# Mutating an antibody against a DUF3263 protein

The target is a DUF3263 domain-containing protein from Actinomycetota, possibly just one domain of it. The binder, an antibody Fv, sits on a largely helical site that mixes charged, polar and aromatic side chains.

Target sequence: MVSVDDPATEASDLADREQRILAFERQWWKLEGSKEQAIRNEFGFSPTRYYQLLNGLVDRPEALAYDPMTVKRLRRLRANRRRQRTARQLGIQL

Starting heavy and light chains: VH: QVQLQQPGAELVKPGASVKLSCKASGYTFTDHAINWVKQRPGQGLEWIGNIDPYDGDANYNERFKSKATLTVDTSSSTAYMQLSSLTSDDSAVYYCARLSVVTSGLDYWGQGTLVTVSA VL: EIVMTQAAPSVPVTPGESVSISCRSSKSLDGGVLGGLLYWFLQRPGQSPQLLIYRISNRASGVPDRFSGSGSGTAFTLRISRVEAEDVGVYYCLQGLESPRTFGAGTKLELK

The site includes helical target residues from Asp16 to Trp28, Gln37 to Phe43 and Thr48 to Gln52, with loop residues Leu31 and Gly44 to Ser46. Numbering runs sequentially along each chain rather than following an antibody scheme.

All structures and outcomes here come from computed predictions, not measurements. Each step mutates the template, the best design so far, and is compared with it.

## The heavy loops and light CDR1 and CDR3

Step 1. Heavy His32 has no lasting target contact, while heavy Val102 rests on target Asp16 and hydrogen-bonds through its backbone to Arg20. What does heavy H32N + V102I do?

Prediction: The variant is expected to be a stronger binder and becomes the template. Ile102 keeps those contacts and also reaches target Arg17, while Asn32 stays unengaged. The extra packing may explain the gain, though neither mutation is tested alone.

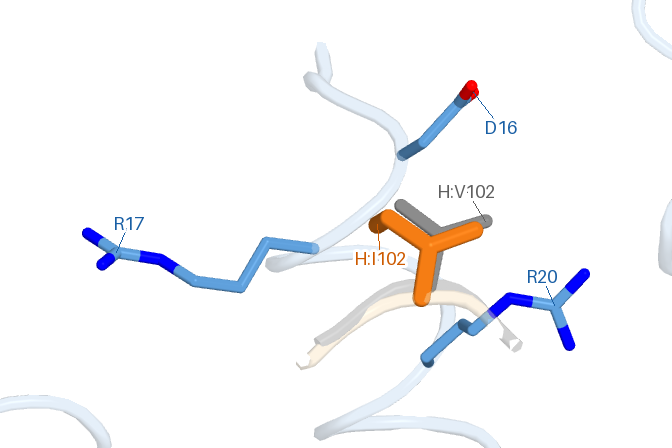
Heavy V102I, with the old side chain gray, the new one orange, and target Asp16, Arg17 and Arg20 blue. In every panel, a dashed line is a polar contact in that particular model; a bond that most other predictions lack is treated as absent in the text.

Step 2. Heavy Asp57 forms a salt bridge with target Arg40 and touches Ser46; heavy Ser104 lies against target Glu42, hydrogen-bonding to its backbone. How does heavy D57A + S104R fare?

Prediction: The predicted loss is large, and no reliable binding pose emerges. Alanine cannot keep the salt bridge, and arginine may be too bulky for serine's place.

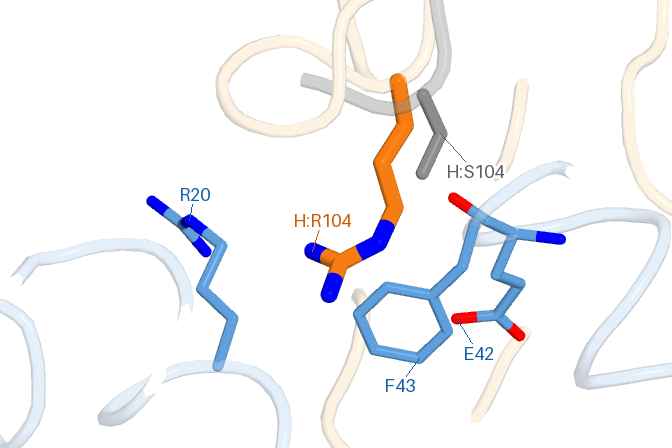
Heavy S104R, superimposed on the template's pose, near target Arg20, Glu42 and Phe43.

Step 3. Light Val33 nestles among target Phe24, Gln27, Trp28 and Leu31, its backbone hydrogen-bonded to Glu42; light Gly96 grazes target Asn41. What follows from light V33S + G96D?

Prediction: Predicted affinity decreases sharply. Ser33 contacts target Ala23 and Gln27, leaving the hydrophobic patch. Asp96 gains a backbone hydrogen bond to target Asn41 but sits near the similarly charged Glu42. Both lost burial and repulsion could contribute.

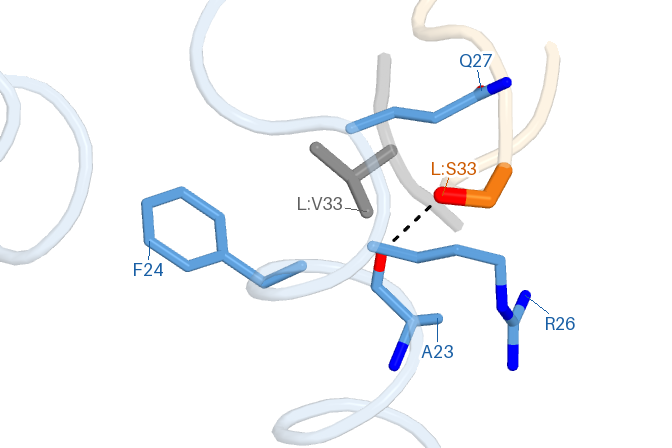
Light V33S, with the old binder superimposed on the new pose, near target Ala23, Phe24, Arg26 and Gln27.

Step 4. Heavy Ile102 contacts target Asp16, Arg17 and Arg20, and heavy Ser104 engages target Glu42. What is the effect of heavy I102L + S104P?

Prediction: The variant is predicted to bind far more weakly and cannot be placed with confidence. Proline removes the hydroxyl and constrains the backbone, while leucine branches differently, so either might disturb the fit of heavy CDR3.

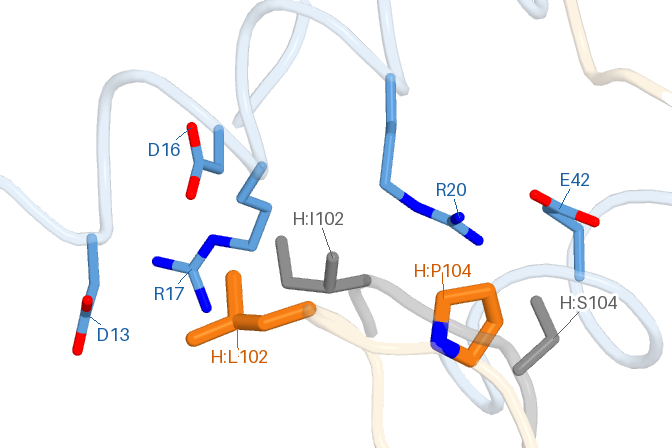
Heavy I102L + S104P beside target Asp13, Asp16, Arg17, Arg20 and Glu42.

Step 5. Light Gly31 just brushes target Leu31, as light Glu98 does target Asn41. How does light G31K + E98H compare?

Prediction: Predicted affinity is essentially unchanged, and the template stays. Lys31 forms a salt bridge with target Glu32, while His98 has no persistent partner. A salt bridge at the rim may barely repay the cost of shedding water.

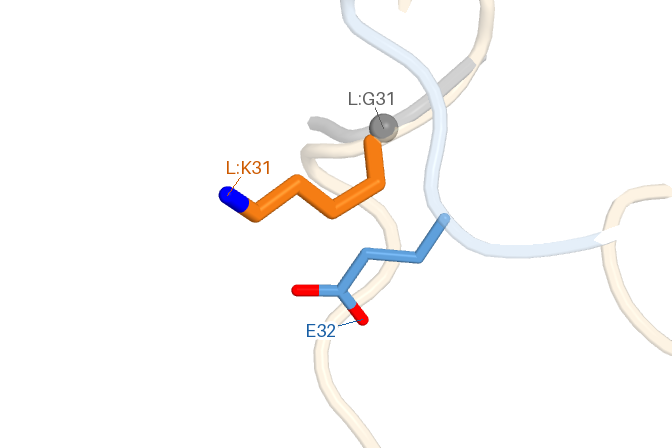
Light G31K beside target Glu32.

Step 6. Light Val33 occupies the patch around target Phe24 and Trp28, and light Ser99 skims target Gln37 and Asn41. What happens with light V33H + S99R?

Prediction: This is expected to be a weaker binder. His33 lies against target Ala23, Arg26 and Gln27, and Arg99 against target Gln37. These and other new contacts apparently fail to make up for leaving the aromatic patch.

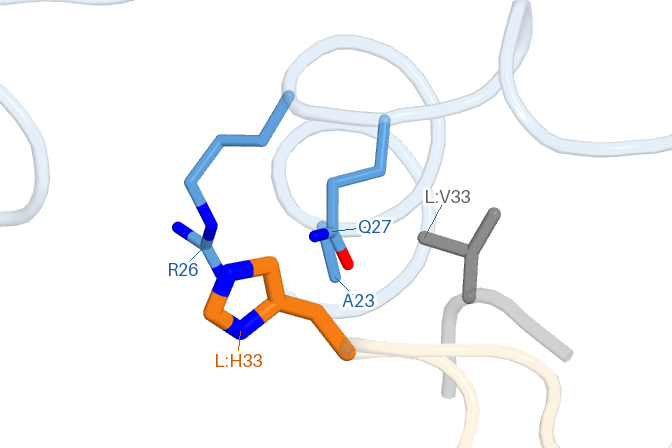
Light V33H, with the old binder superimposed on the new pose, near target Ala23, Arg26 and Gln27.

## Around target Arg40 to Arg49

Step 7. Heavy Leu99 leans on target Phe43, and heavy Ser104 on the adjacent Glu42. What does heavy L99H + S104H bring?

Prediction: It brings a large predicted loss. Both histidines hydrogen-bond to the backbone of target Glu42 and touch Phe43, so the contacts do not explain the result. Crowding by the rings is one possibility.

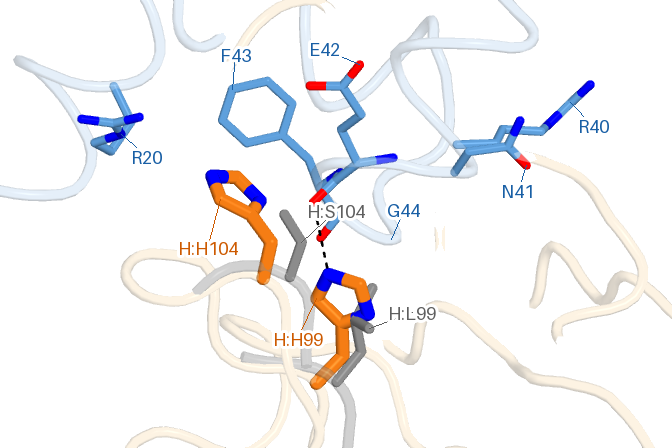
Heavy L99H + S104H with target Arg20 and Arg40 through Gly44.

Step 8. Heavy Asp57 pairs with target Arg40 and touches Ser46, while light Arg101 hydrogen-bonds to the backbone of target Asn41. How does heavy D57S + light R101Y fare?

Prediction: The variant is predicted to bind more tightly, and both mutations enter the template. Ser57 hydrogen-bonds to target Arg40, and Tyr101 to the side chain of target Asn41. Heavy Ser104 gains a hydrogen bond to target Glu42, and light Leu37 shifts from that residue to Asn41. Neutral polar groups seem to suit this region, though the credit cannot be divided.

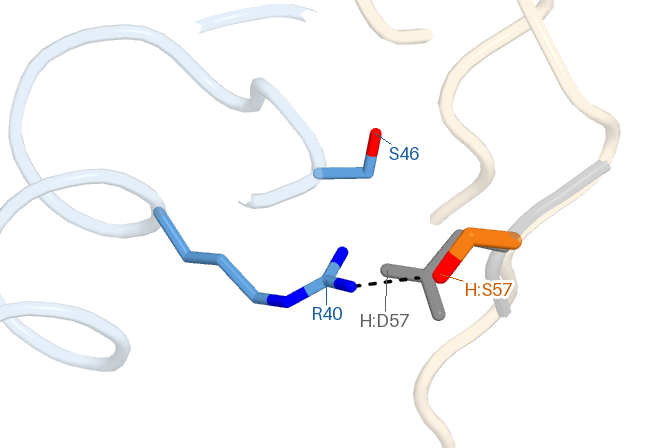
Heavy D57S beside target Arg40 and Ser46.

Step 9. Heavy Asp31 forms salt bridges with target Arg17 and Arg49, and light Gly31 makes only glancing contact with target Leu31. What results from heavy D31Q + light G31V?

Prediction: Predicted affinity decreases greatly, leaving the pose uncertain. Losing the negative charge between the arginines is a plausible cause, although valine could also strain the light loop.

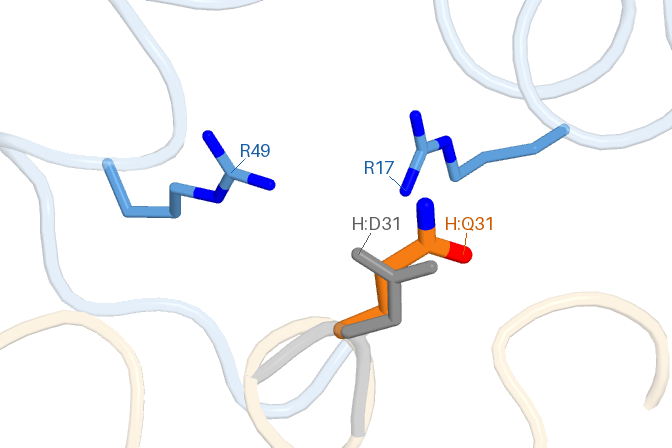
Heavy D31Q, superimposed on the template's pose, near target Arg17 and Arg49.

Step 10. Heavy Ala33 sits against target Gly44, and heavy Leu99 against target Phe43. Where does heavy A33P + L99N lead?

Prediction: The result is expected to be a much weaker binder. Pro33 touches target Gly44 and Phe45, but Asn99 scarcely reaches target Phe43, and heavy Ser104 loses contacts with target Glu42. Poorer hydrophobic packing or a proline-induced shift could be responsible.

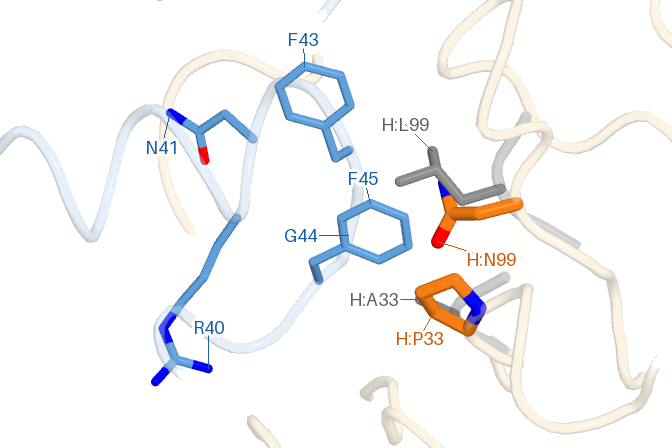
Heavy A33P + L99N with target Arg40, Asn41, Phe43, Gly44 and Phe45.

Step 11. Heavy Asn59 lies along target Arg40, and light Tyr101 hydrogen-bonds to target Asn41. What does heavy N59Q + light Y101F do?

Prediction: The outcome is a predicted loss. Gln59 stays against target Arg40 and adds a hydrogen bond to Gln37, while Phe101 touches target Asn41 without bonding to it. The tyrosine hydroxyl may matter, although its removal is not tested separately.

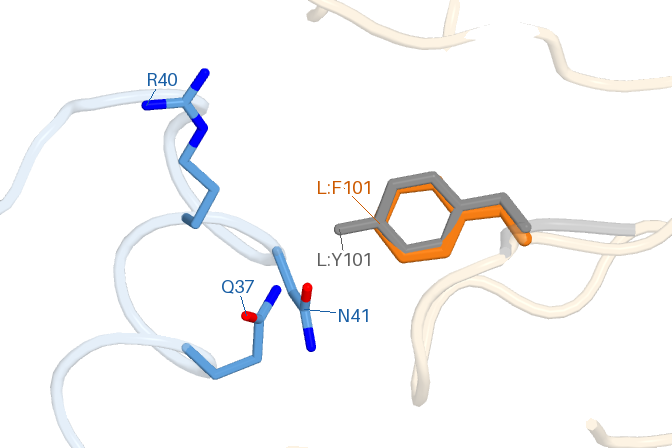
Light Y101F beside target Gln37, Arg40 and Asn41.

Step 12. Heavy Ser57 hydrogen-bonds to target Arg40, and light Gly35 is just within reach of target Glu42. How does heavy S57G + light G35R compare?

Prediction: It is predicted to bind much more weakly. Neither new residue holds a target contact, and packing is lost between heavy Tyr54 and target Gln52 and between light Leu34 and target Glu42. Adding or removing glycine may reshape these loops.

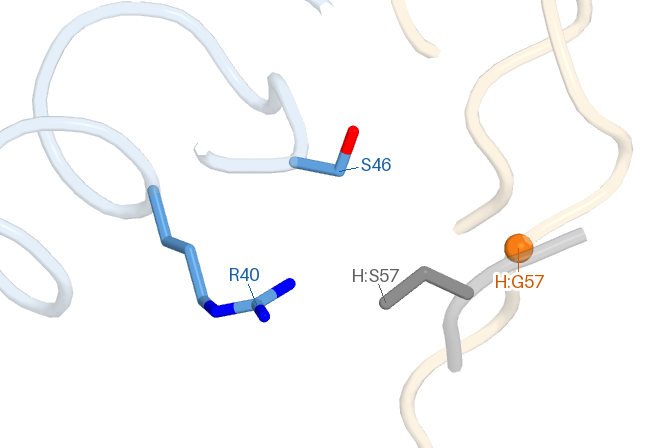
Heavy S57G beside target Arg40 and Ser46.

## Heavy CDR3, light CDR1 and neighboring loops

Step 13. Heavy Ser100 grazes target Glu42, while heavy Ser104 now hydrogen-bonds to target Arg20 and Glu42. What follows from heavy S100H + S104R?

Prediction: A large predicted loss follows, with no dependable pose. As in step 2, arginine would put bulk and positive charge near target Arg20, and here histidine may add to the crowding.

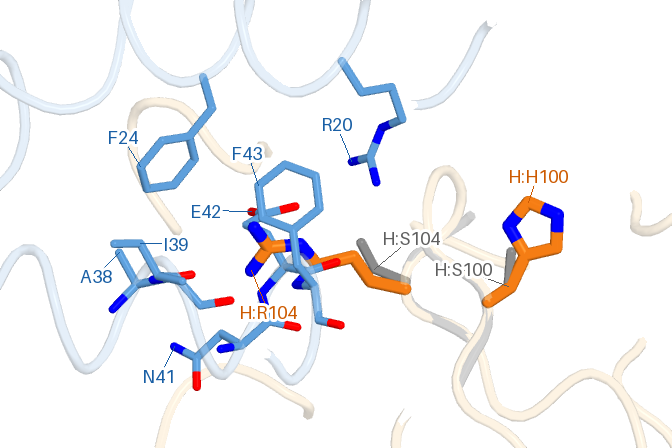
Heavy S100H + S104R, superimposed on the template's pose, near target residues including Arg20, Glu42 and Phe43.

Step 14. Heavy Val101 touches target Arg17 and Phe45, its backbone bonded to Arg20; light Val33 fills the patch at target Phe24 and Trp28. What about heavy V101E + light V33Y?

Prediction: Predicted affinity decreases steeply, and the complex cannot be modelled reliably. Glutamate may bury a charge beside target Phe45, and tyrosine may overfill the patch.

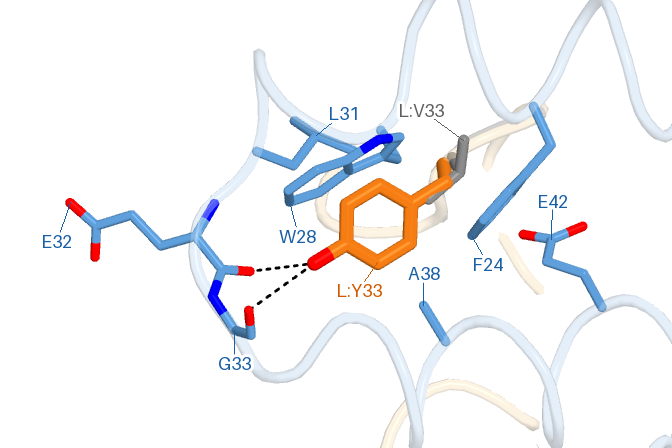
Light V33Y among target residues including Phe24, Trp28, Leu31 and Glu42.

Step 15. Light Leu37 rests against target Asn41. What is the effect of light L37Q?

Prediction: Predicted affinity increases, and the mutation joins the template. Gln37 hydrogen-bonds to target Glu42. The gain belongs to this lone mutation, probably because an amide suits the nearby carboxylate better than a hydrocarbon does.

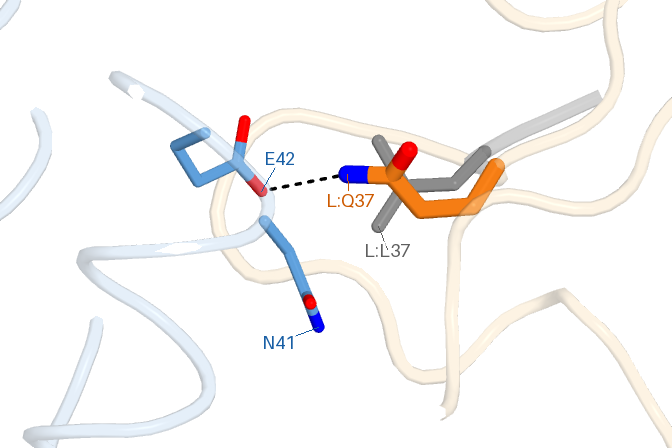
Light L37Q beside target Asn41 and Glu42.

Step 16. Heavy Asp31 bridges target Arg17 and Arg49, while light Val33 contacts target Phe24, Gln27, Trp28, Leu31 and Glu42. How does heavy D31S + light V33I fare?

Prediction: The variant is predicted to bind more weakly. Ile33 preserves valine's contacts, whereas Ser31 only brushes target Phe45 and Arg49. The missing salt bridges are the likelier cause, consistent with step 9.

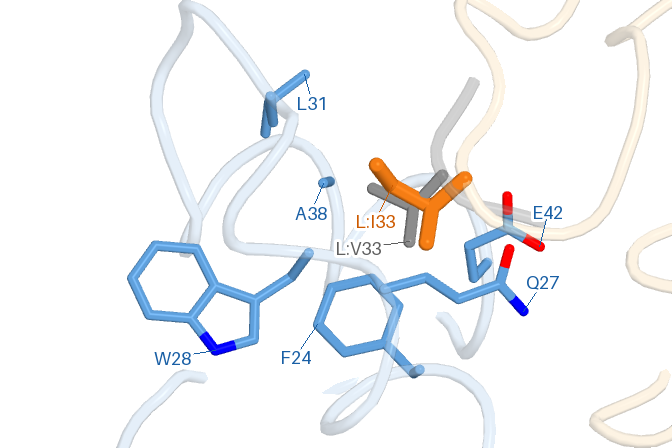
Light V33I with target Phe24, Gln27, Trp28, Leu31, Ala38 and Glu42.

Step 17. Heavy Tyr54 lies against target Arg49 and Gln52, hydrogen-bonding to the latter; heavy Ser57 bonds to target Arg40. What happens with heavy Y54M + S57L?

Prediction: This is expected to be a far weaker binder. Met54 retains only target Arg49, Leu57 finds no stable partner, and heavy Asp52 loses its packing against target Phe45. The loss may reflect the missing hydroxyls and their hydrogen bonds.

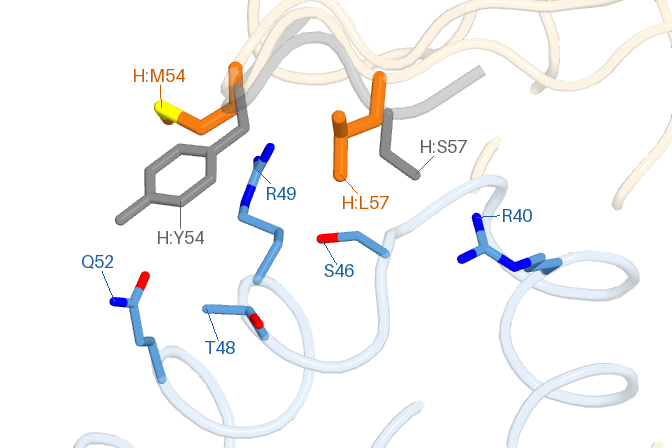
Heavy Y54M + S57L with target Arg40, Ser46, Thr48, Arg49 and Gln52.

## The whole interface

The best design comes from step 15 and carries heavy H32N + D57S + V102I and light L37Q + R101Y. Its interface is modelled with confidence, and it is predicted to bind far more tightly than the starting antibody.

Final sequences: VH: QVQLQQPGAELVKPGASVKLSCKASGYTFTDNAINWVKQRPGQGLEWIGNIDPYDGSANYNERFKSKATLTVDTSSSTAYMQLSSLTSDDSAVYYCARLSVITSGLDYWGQGTLVTVSA VL: EIVMTQAAPSVPVTPGESVSISCRSSKSLDGGVLGGQLYWFLQRPGQSPQLLIYRISNRASGVPDRFSGSGSGTAFTLRISRVEAEDVGVYYCLQGLESPYTFGAGTKLELK

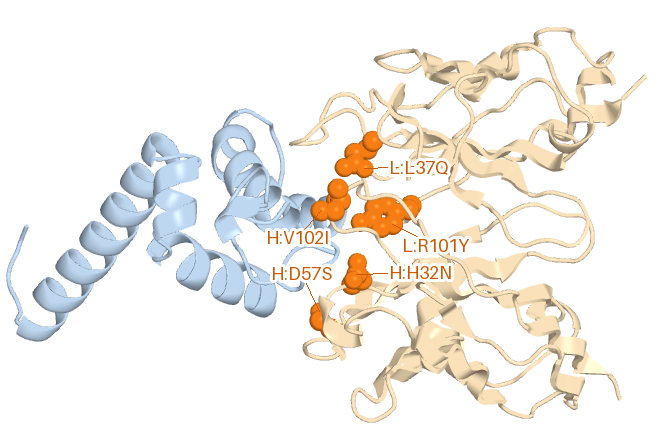
The final complex, with the target pale blue, the binder pale orange, and side chains that differ from the start as orange spheres.

Along target Arg40 to Glu42, the predictions favor neutral hydrogen-bonding side chains: heavy Ser57 and Ser104, and light Gln37 and Tyr101. Between target Arg17 and Arg49 they favor an acid, heavy Asp31, with the ring and hydroxyl of heavy Tyr54 serving target Arg49 and Gln52. Aliphatic side chains supply much of the packing: light Val33 at target Phe24 and Trp28, heavy Leu99 and Val101 at target Phe43 and Phe45, and heavy Ile102 along target Asp16 to Arg20.

The predictions argue against bulky residues or proline at heavy 104, polar or aromatic residues at light 33, polar replacements at heavy 99 and 101, and removing the charge at heavy 31. Only light L37Q is tested alone, so the other preferences are inferences from paired mutations.